Biochemist: The target is a bacterial Ada DNA repair metal-binding domain-containing protein: MIYHHSNLNEKEVRTLIRKGEIILAGHKRLKIYGTLKCTSGKRMKKENRVFFNSENEAQKLGFRPCGHCMRVAYKEWKDGFVHQSNKP

The starting antibody Fv is: VH: EVQLVESGGALVQPGRSLRLSCAASGFTFISFESHWVRQAPGKGLEWVSGIILDPDDIGYADSVKGRFTISRDNAKNSLYLQVNSLRAEDTALYYCVKFVFFYDPDSGTPFLDAYWGQGTLVTVSS VL: DIVMTQFPLSLPVTPGEPASISCRSSQSLVEYGGDNLLDWYLQKPGQSPQLLIYLVSNRASGVPDRFSGSGSGTDFTLKISRVEAEDVGVYYCMQFDGLLTFGQGTRLEIK

Here is the predicted structure of the unmutated complex.
């Protein structure tokens, strides 16, 4: 299940993080996901931010890992392990 | 070959309703956006509504909020627009548009493909 | 809503000459990673629109290299290095930061 930041207030976001329902954030237009603490993601507008429970959830929707805050996942994605679901 | 075919446009009186459809064929992408864009005769393009990331991620232009409803049936590869309480200013050719955005893993570069149908004409006239 | 303003609205061009079309947004389109959420479309006479340029400067599949895009923030430019007869039509910029908004269009004509 994905969550749209625009549909949540700050208390709701903190609760979902505490419960483990949200572990990743992503930009829904650029299809990049990263950790909740990603510095590159701080400029992301609330309207474009979504939250994920897992990497698998994000990758099923065609998101790629952030090359900054998820360097290992990004390298694995470039090497062909995880991106095949959205390849034309 | 990808094709998008719109249907359901007609000549109708103000206040009436129509259901527009867009049937996709040859479309095999698993992640995409689906949109309606309209063009009044002799005028520019106007975005109407879209389904962006998931079935609940829906947007509407202010001019159609409360009157139009977008929906999608993935099993039938179809997009719909229910257009209610039609007004003269809704007269337009309505395009079905699908966007596919992905990253090439070899280069890391983004690619966008955009697919447009031929449009279905809605004419609202008393 | 983000307002997109194009200029000129009408652009007569002699074949073989360059053309330049400007697009201005009412607020910055810069997002995550420094990308700007702006595309360009061409609608040839009697046809559906087709994508030309995405994310400011990337050419869509099949688009000739005489088309190029540039810009950042609020100001964006589409250039055609040498206009050909097949380039006639209406050019639209489109922003997709949140909702989608088109510019009013620039009609390119051969004079």
């Amino acid at each position: 299940m994905i969550y749209h930041h625009s549909n949540l207030n700050e208390k709701e976001v903190r609760t979902l993080i505490r419960k483990g329902e949200i572990i990743l954030a992503g930009h829904k237009r650029l299809k990049i996901y990263g950790t909740l603490k990603c510095t590159s993601g701080k400029r992301m507008k609330k309207e474009n931010r979504v939250f994920f429970n897992s990497e698998n959830e994000a990758q099923k929707l065609g998101f790629r890992p952030c090359g900054h805050c998820m360097r290992v996942a990004y390298k694995e994605w470039k090497d062909g392990f995880v991106h095949q679901s959205n390849k034309p | 070959e990808v094709q998008l075919v719109e249907s359901g446009g007609a000549l109708v009186q103000p206040g009436r309703s129509l259901r527009l459809s867009c049937a996709a064929s040859g479309f095999t992408f698993i992640s995409f956006e689906s949109h309606w864009v309209r063009q009044a005769p002799g005028k520019g393009l106007e975005w109407v509504s879209g389904i962006i990331l998931d079935p609940d991620d829906i947007g509407y232009a202010d001019s159609v909020k409360g009157r139009f409803t977008i929906s999608r049936d993935n099993a039938k590869n179809s997009l719909y627009l229910q257009v209610n309480s039609l007004r003269a200013e809704d007269t337009a050719l309505y395009y079905c548009v699908k966007f596919v955005f992905f990253y090439d893993p070899d280069s890391g570069t983004p690619f966008l493909d955009a697919y447009w149908g031929q449009g279905t004409l809605v004419t609202v006239s008393s | 809503d983000i307002v997109m303003t194009q200029f000129p609205l009408s652009l007569p061009v002699t074949p073989g000459e360059p053309a330049s079309i400007s697009c201005r947004s009412s607020q910055s389109l810069v997002e995550y990673g420094g990308d700007n959420l702006l595309d360009w479309y061409l609608q040839k006479p009697g046809q559906s629109p087709q994508l030309l340029i995405y994310l400011v400067s990337n050419r869509a599949s099949g688009v000739p290299d005489r088309f190029s895009g540039s810009g950042s923030g609020t100001d964006f430019t589409l250039k055609i290095s040498r206009v050909e007869a097949e380039d006639v039509g209406v050019y639209y910029c489109m922003q997709f930061d949140g909702l989608l908004t088109f510019g009013q269009g620039t009609r390119l004509e051969i004079k």

Where do they meet?

Structural biologist: The heavy-chain loops cover K28 to I32 and reach F63 and W77, while the light chain approaches H27, K45 and N48. Numbering is sequential along each chain; H: and L: mark the antibody's heavy and light chains, and unprefixed residues are the target's. Every structure and binding outcome here is computed, not measured.

Biochemist: What does H:Y103->H do in CDR-H3?

Structural biologist: Predicted affinity rises, making this candidate the reference, our running best. Histidine keeps the hydrogen bond to the L30 backbone and the packing against R64 and W77, and trades I32 for K31. A smaller, polar ring may fit this spot better.

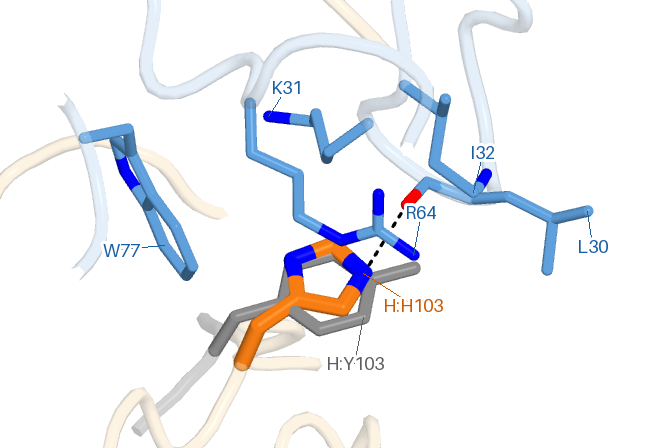
H:Y103->H beside L30, K31, I32, R64 and W77, with the old side chain gray, the new one orange and target residues blue. Here and below, any dashes link polar atoms that lie close in one sampled model; the text counts only contacts that most of the models share.

Biochemist: And adding H:P105->R with L:D35->Y?

Structural biologist: Predicted affinity rises sharply, and both substitutions join the reference. Arginine lies against W77, where proline last touched F81. In CDR-L1, tyrosine extends the aspartate's L30 contact to I32, plausibly a better match for these nonpolar side chains. CDR-H1 also gains hydrogen bonds to K31 and N86. Neither substitution can be credited alone.

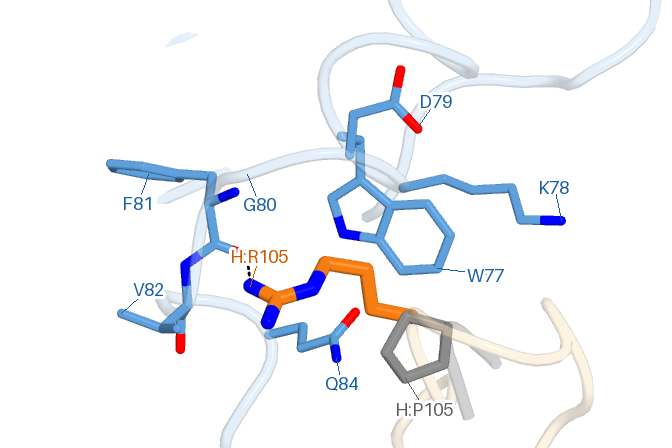
H:P105->R near W77, K78 and F81.

Biochemist: How about H:L53->E with L:S28->R?

Structural biologist: Predicted affinity falls steeply. Leucine in CDR-H2 nestles among H4, K28, V50 and F63, whereas glutamate only grazes K31; a charge probably suits that partly hydrophobic patch poorly. The light-chain change also removes a backbone hydrogen bond to K45, so either could contribute.

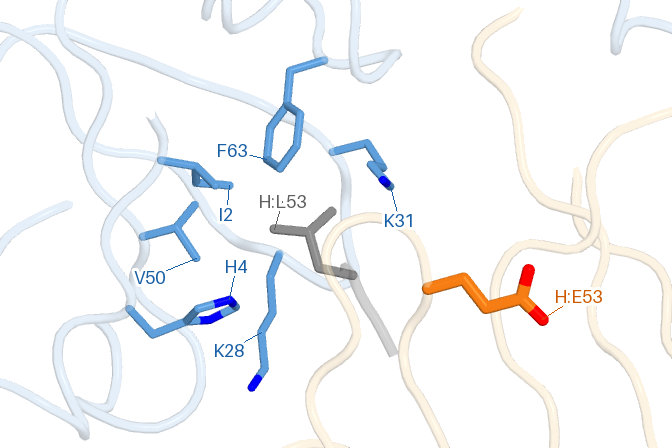
H:L53->E with H4, K28, K31, V50 and F63.

Biochemist: What about H:D54->E?

Structural biologist: Predicted affinity holds level, so the reference stays. The longer acid loses aspartate's hydrogen bond to H4 and merely brushes I2, suggesting that bond matters little.

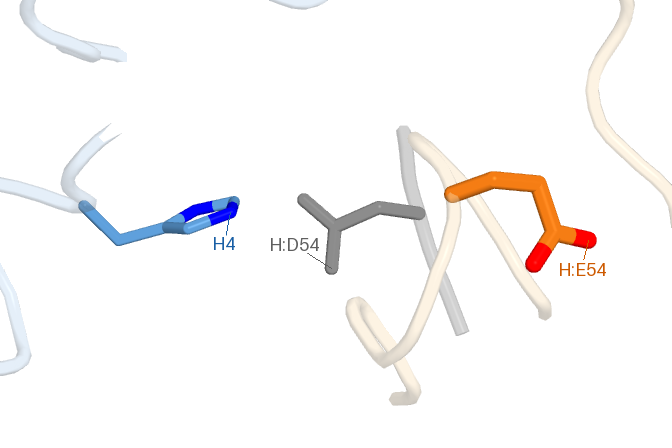
H:D54->E next to H4.

Biochemist: Suppose we combine H:I30->W and H:R105->G?

Structural biologist: There is no real change in predicted affinity. Tryptophan gives up a backbone hydrogen bond to N86 and skims K60 to G62, while glycine loses most of the contact with W77. Unless the effects cancel, neither original side chain is essential.

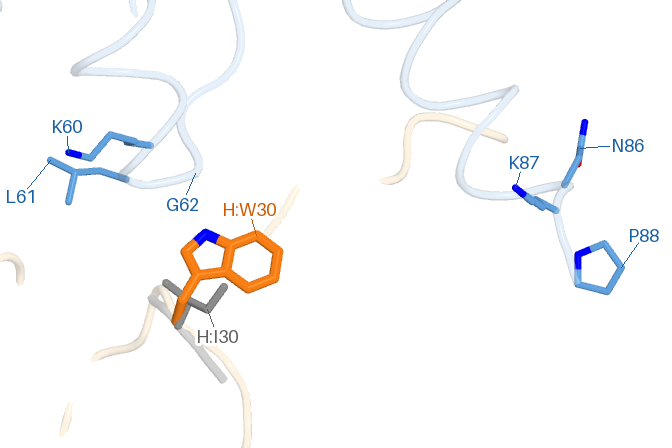
H:I30->W near K60, L61, G62 and N86.

Biochemist: And H:T28->L with L:D97->Y?

Structural biologist: Predicted affinity falls a long way. In CDR-L3, aspartate forms a salt bridge with K45 and hydrogen bonds with N48. Tyrosine keeps none of these, the antibody shifts on the target, and CDR-H1 loses contacts with N86. Neither residue at H:28 makes lasting contact, so the lost acid is the likelier cause.

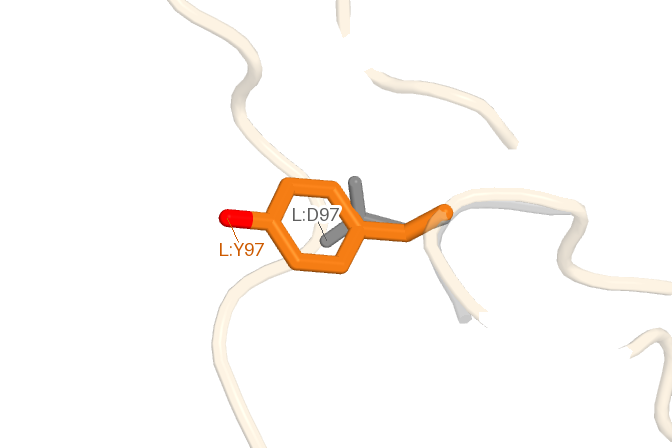
L:D97->Y, with the old binder laid onto the new pose and no target residue close enough to draw.

Biochemist: What happens with L:S28->N and L:E31->Y?

Structural biologist: Predicted affinity falls. Glutamate in CDR-L1 hydrogen-bonds to H27, N48 and the K45 backbone, and pairs with K45's charge. Tyrosine abandons that network and scarcely reaches R43. Asparagine loses serine's backbone bond to K45 too, so both changes loosen the hold on that lysine.

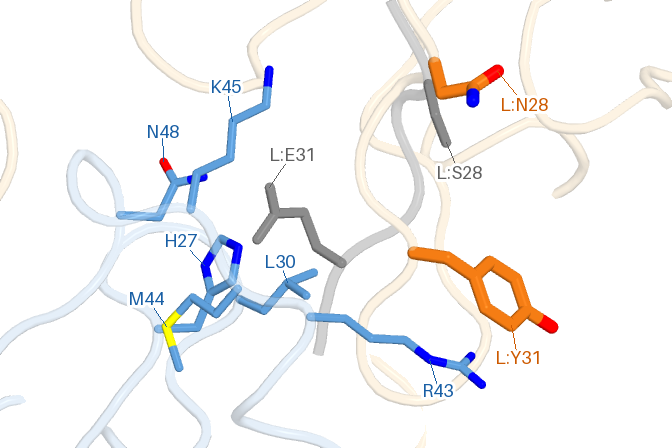
L:E31->Y and L:S28->N around H27, R43, K45 and N48.

Biochemist: How do H:F29->L and H:S31->T fare?

Structural biologist: Predicted affinity is essentially unchanged. Leucine rests on S85 and N86 instead of N86 and K87. Threonine hydrogen-bonds to N86 but drops serine's bonds to K31 and L61. CDR-H1 seems able to rearrange at little cost.

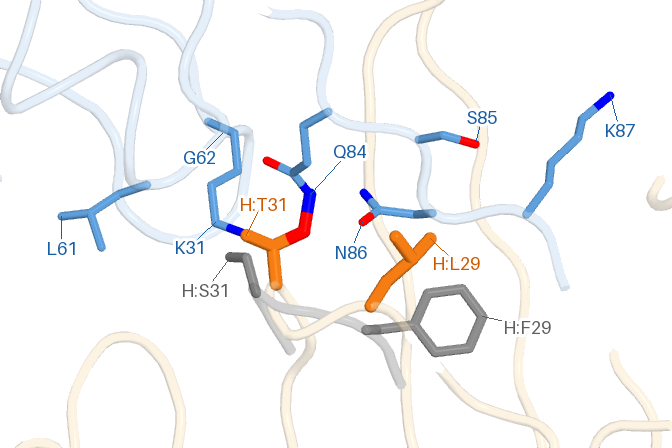
H:F29->L and H:S31->T near K31, L61, S85, N86 and K87.

Biochemist: And H:L53->F alone?

Structural biologist: Here predicted affinity falls. Phenylalanine retains leucine's partners, H4, K28, V50 and F63, and adds K31, so the contacts do not explain the loss. Perhaps the patch favors leucine's size and branched shape over a rigid ring.

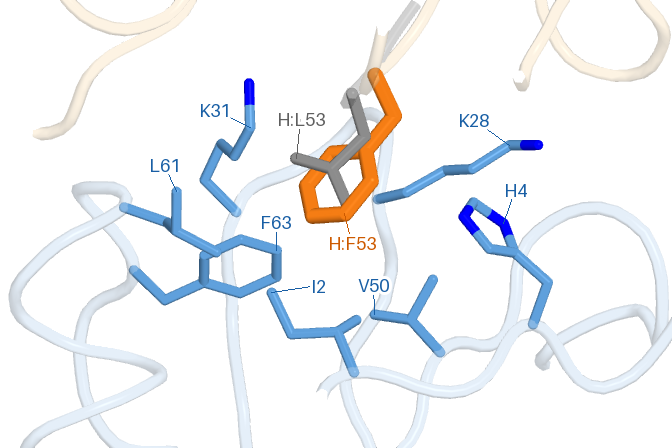
H:L53->F among H4, K28, K31, V50 and F63.

Biochemist: What of H:R105->P with L:Y32->F?

Structural biologist: The pair makes predicted affinity fall. Proline keeps the W77 contact and adds K78, including a backbone hydrogen bond. Phenylalanine touches everything tyrosine does, including H27, I32, M44 and C66. The missing hydroxyl might matter, but the contacts offer no clear cause.

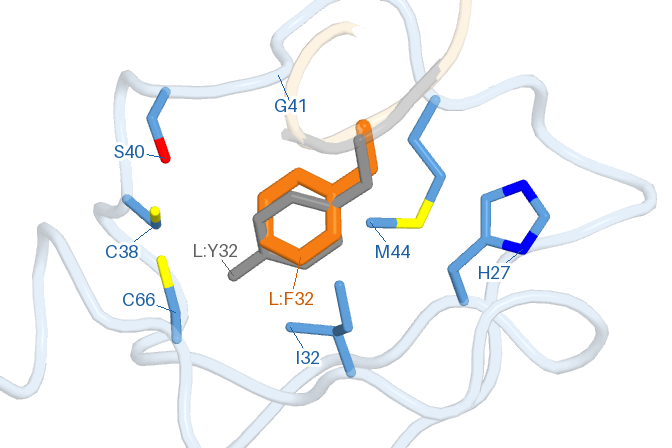
L:Y32->F with H27, I32, C38, M44 and C66.

Biochemist: And H:T28->V with H:R105->Y?

Structural biologist: Predicted affinity falls with these. Valine, like threonine, makes no stable contact, while tyrosine spreads beyond W77 to F81 and Q84. Touching more of the target does not ensure a gain, and the reason for the loss is unclear.

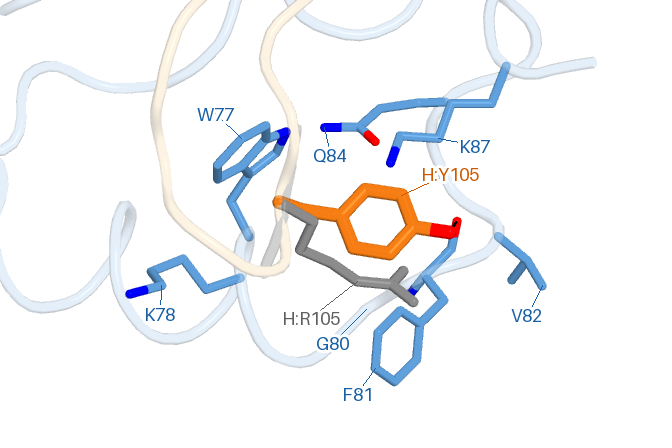
H:R105->Y against W77, F81 and Q84.

Biochemist: What does L:E31->V do by itself?

Structural biologist: It brings a large fall in predicted affinity. Valine leans on H27 and L30 but cannot replace glutamate's salt bridge to K45 or its hydrogen bonds. Other light-chain residues form new bonds to K45 and N48, apparently without compensating. Together with the tyrosine candidate, this argues for an acid here.

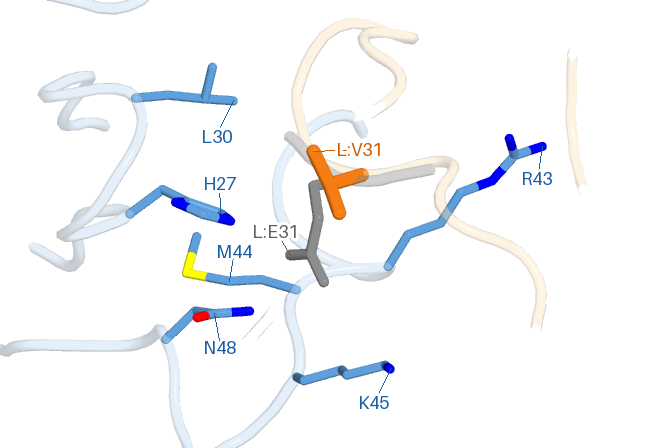
L:E31->V near H27, L30, K45 and N48.

Biochemist: How about H:I30->V?

Structural biologist: Predicted affinity stays about where it is. The backbone hydrogen bond to N86 goes, and valine makes only glancing contact with S85 and N86, so that bond looks dispensable.

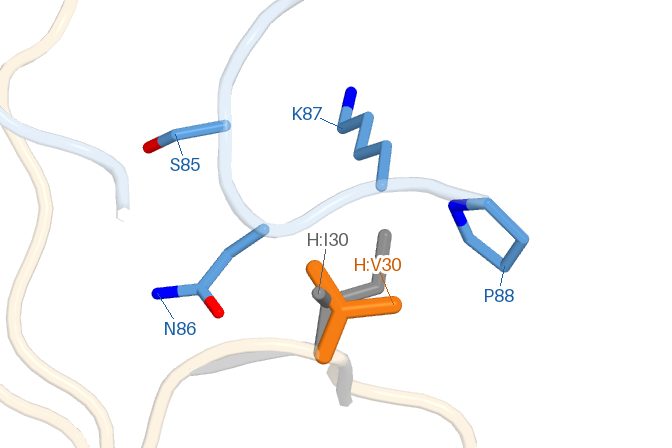
H:I30->V beside S85 and N86.

Biochemist: And H:F29->Y with H:D57->P?

Structural biologist: Predicted affinity falls. Tyrosine preserves the packing on N86 and K87, but proline loses aspartate's salt bridge to K28 and its contact with H4. The more distant salt bridge from L:E31 to K45 disappears as well. I suspect the proline, which removes a charge and constrains CDR-H2, though it is not tested alone.

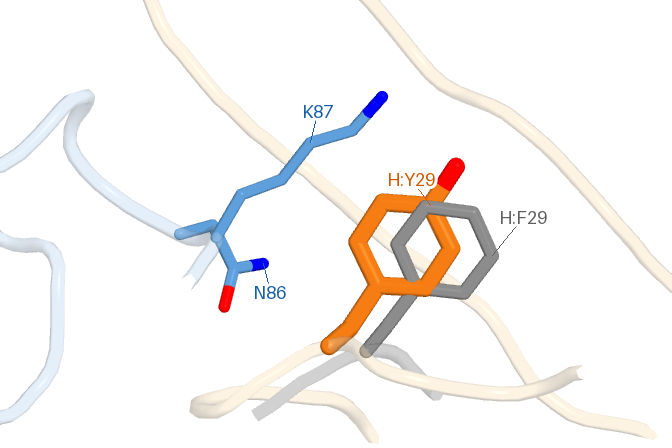
H:F29->Y against N86 and K87.

Biochemist: What comes of H:G108->L with L:F96->V?

Structural biologist: Predicted affinity falls heavily. Glycine sits just within reach of R64, Y74 and W77, while leucine makes no persistent contact. Valine still touches R29 but loses phenylalanine's backbone hydrogen bond to it, and the L:E31 salt bridge breaks. CDR-H3 may need glycine's flexibility, or R29 the larger ring; this pair cannot separate the two.

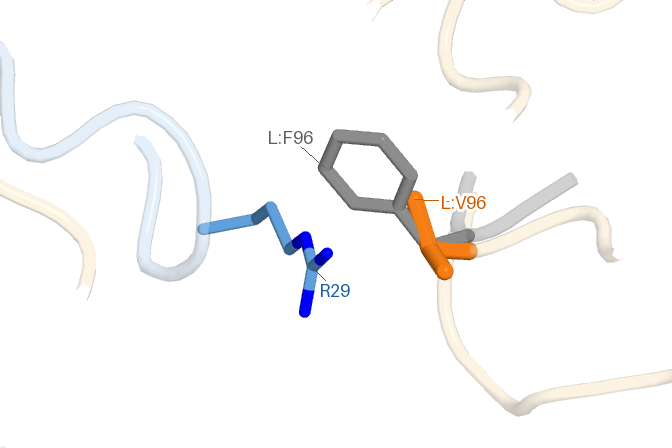
L:F96->V beside R29.

Biochemist: And H:I30->M?

Structural biologist: The effect on predicted affinity is negligible. Methionine keeps the backbone bond to N86, though neighboring H:F29 loses its packing there. As with valine, the side chain's identity seems unimportant.

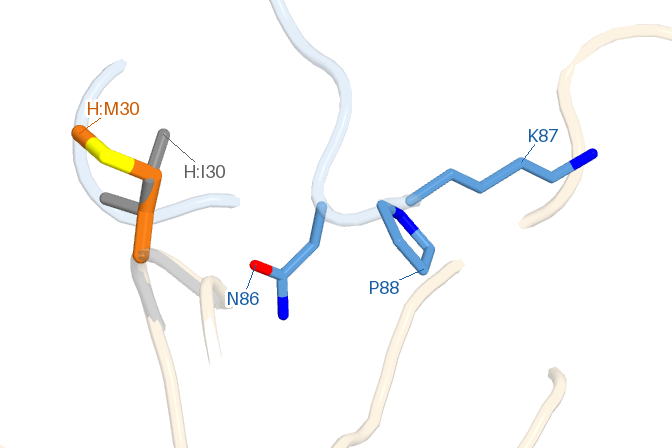
H:I30->M near N86, K87 and P88.

Biochemist: What about H:F101->V with H:R105->P?

Structural biologist: Predicted affinity remains comparable. Valine contacts K31 where phenylalanine contacts L30, and proline only brushes W77 and K78. A hydrogen bond to R64 from H:H103 gives way to one from the H:G108 backbone. Tolerance of proline here hints that the light-chain tyrosines, L:Y35 and L:Y32, matter more in the earlier pairs involving this proline, although neither is isolated.

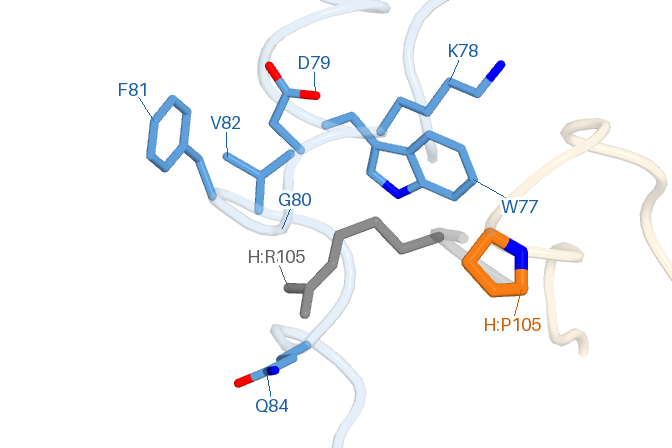
H:R105->P near W77, K78 and F81.

Biochemist: And H:S31->G?

Structural biologist: Predicted affinity is steady. Glycine replaces serine's hydrogen bonds to K31, L61 and N86 with a backbone bond to K31, while H:F102 picks up contact with N86. The hydroxyl appears expendable.

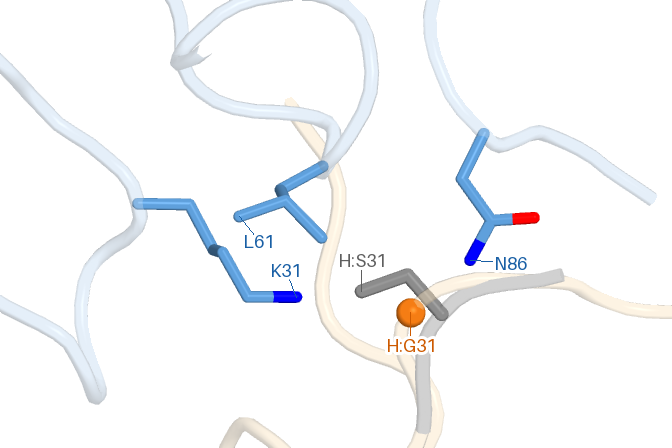
H:S31->G with K31, L61 and N86.

Biochemist: Which candidate is best overall?

Structural biologist: The reference carrying H:Y103->H, H:P105->R and L:D35->Y. Its predicted affinity is far above the starting antibody's, and its interface is modelled with confidence. Its sequence is: VH: EVQLVESGGALVQPGRSLRLSCAASGFTFISFESHWVRQAPGKGLEWVSGIILDPDDIGYADSVKGRFTISRDNAKNSLYLQVNSLRAEDTALYYCVKFVFFHDRDSGTPFLDAYWGQGTLVTVSS VL: DIVMTQFPLSLPVTPGEPASISCRSSQSLVEYGGYNLLDWYLQKPGQSPQLLIYLVSNRASGVPDRFSGSGSGTDFTLKISRVEAEDVGVYYCMQFDGLLTFGQGTRLEIK

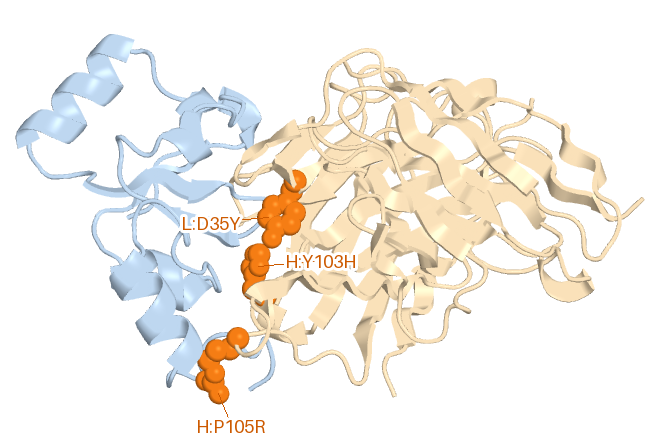
The final complex, with the target pale blue, the antibody pale orange and side chains that differ from the start as orange spheres.

Biochemist: So what does this target want from a binder?

Structural biologist: The predictions favor acids facing its basic residues. The clearest case is L:E31 at K45, H27 and N48; paired substitutions also support L:D97 at K45 and H:D57 at K28. They favor leucine at H:53 against V50 and F63, and histidine over tyrosine at H:103 between L30, R64 and W77. With less certainty, they favor tyrosine at L:35 over L30 and I32, tyrosine at L:32 near M44 and C66, phenylalanine at L:96 against R29, and glycine at H:108.

Positions H:29 to H:31 and H:54 tolerate changes without a predicted gain, and H:105 does not seem to require arginine. Avoid replacing the acids around K45 with uncharged side chains, putting a charge or a ring at H:53, or adding bulk simply to touch more of the target.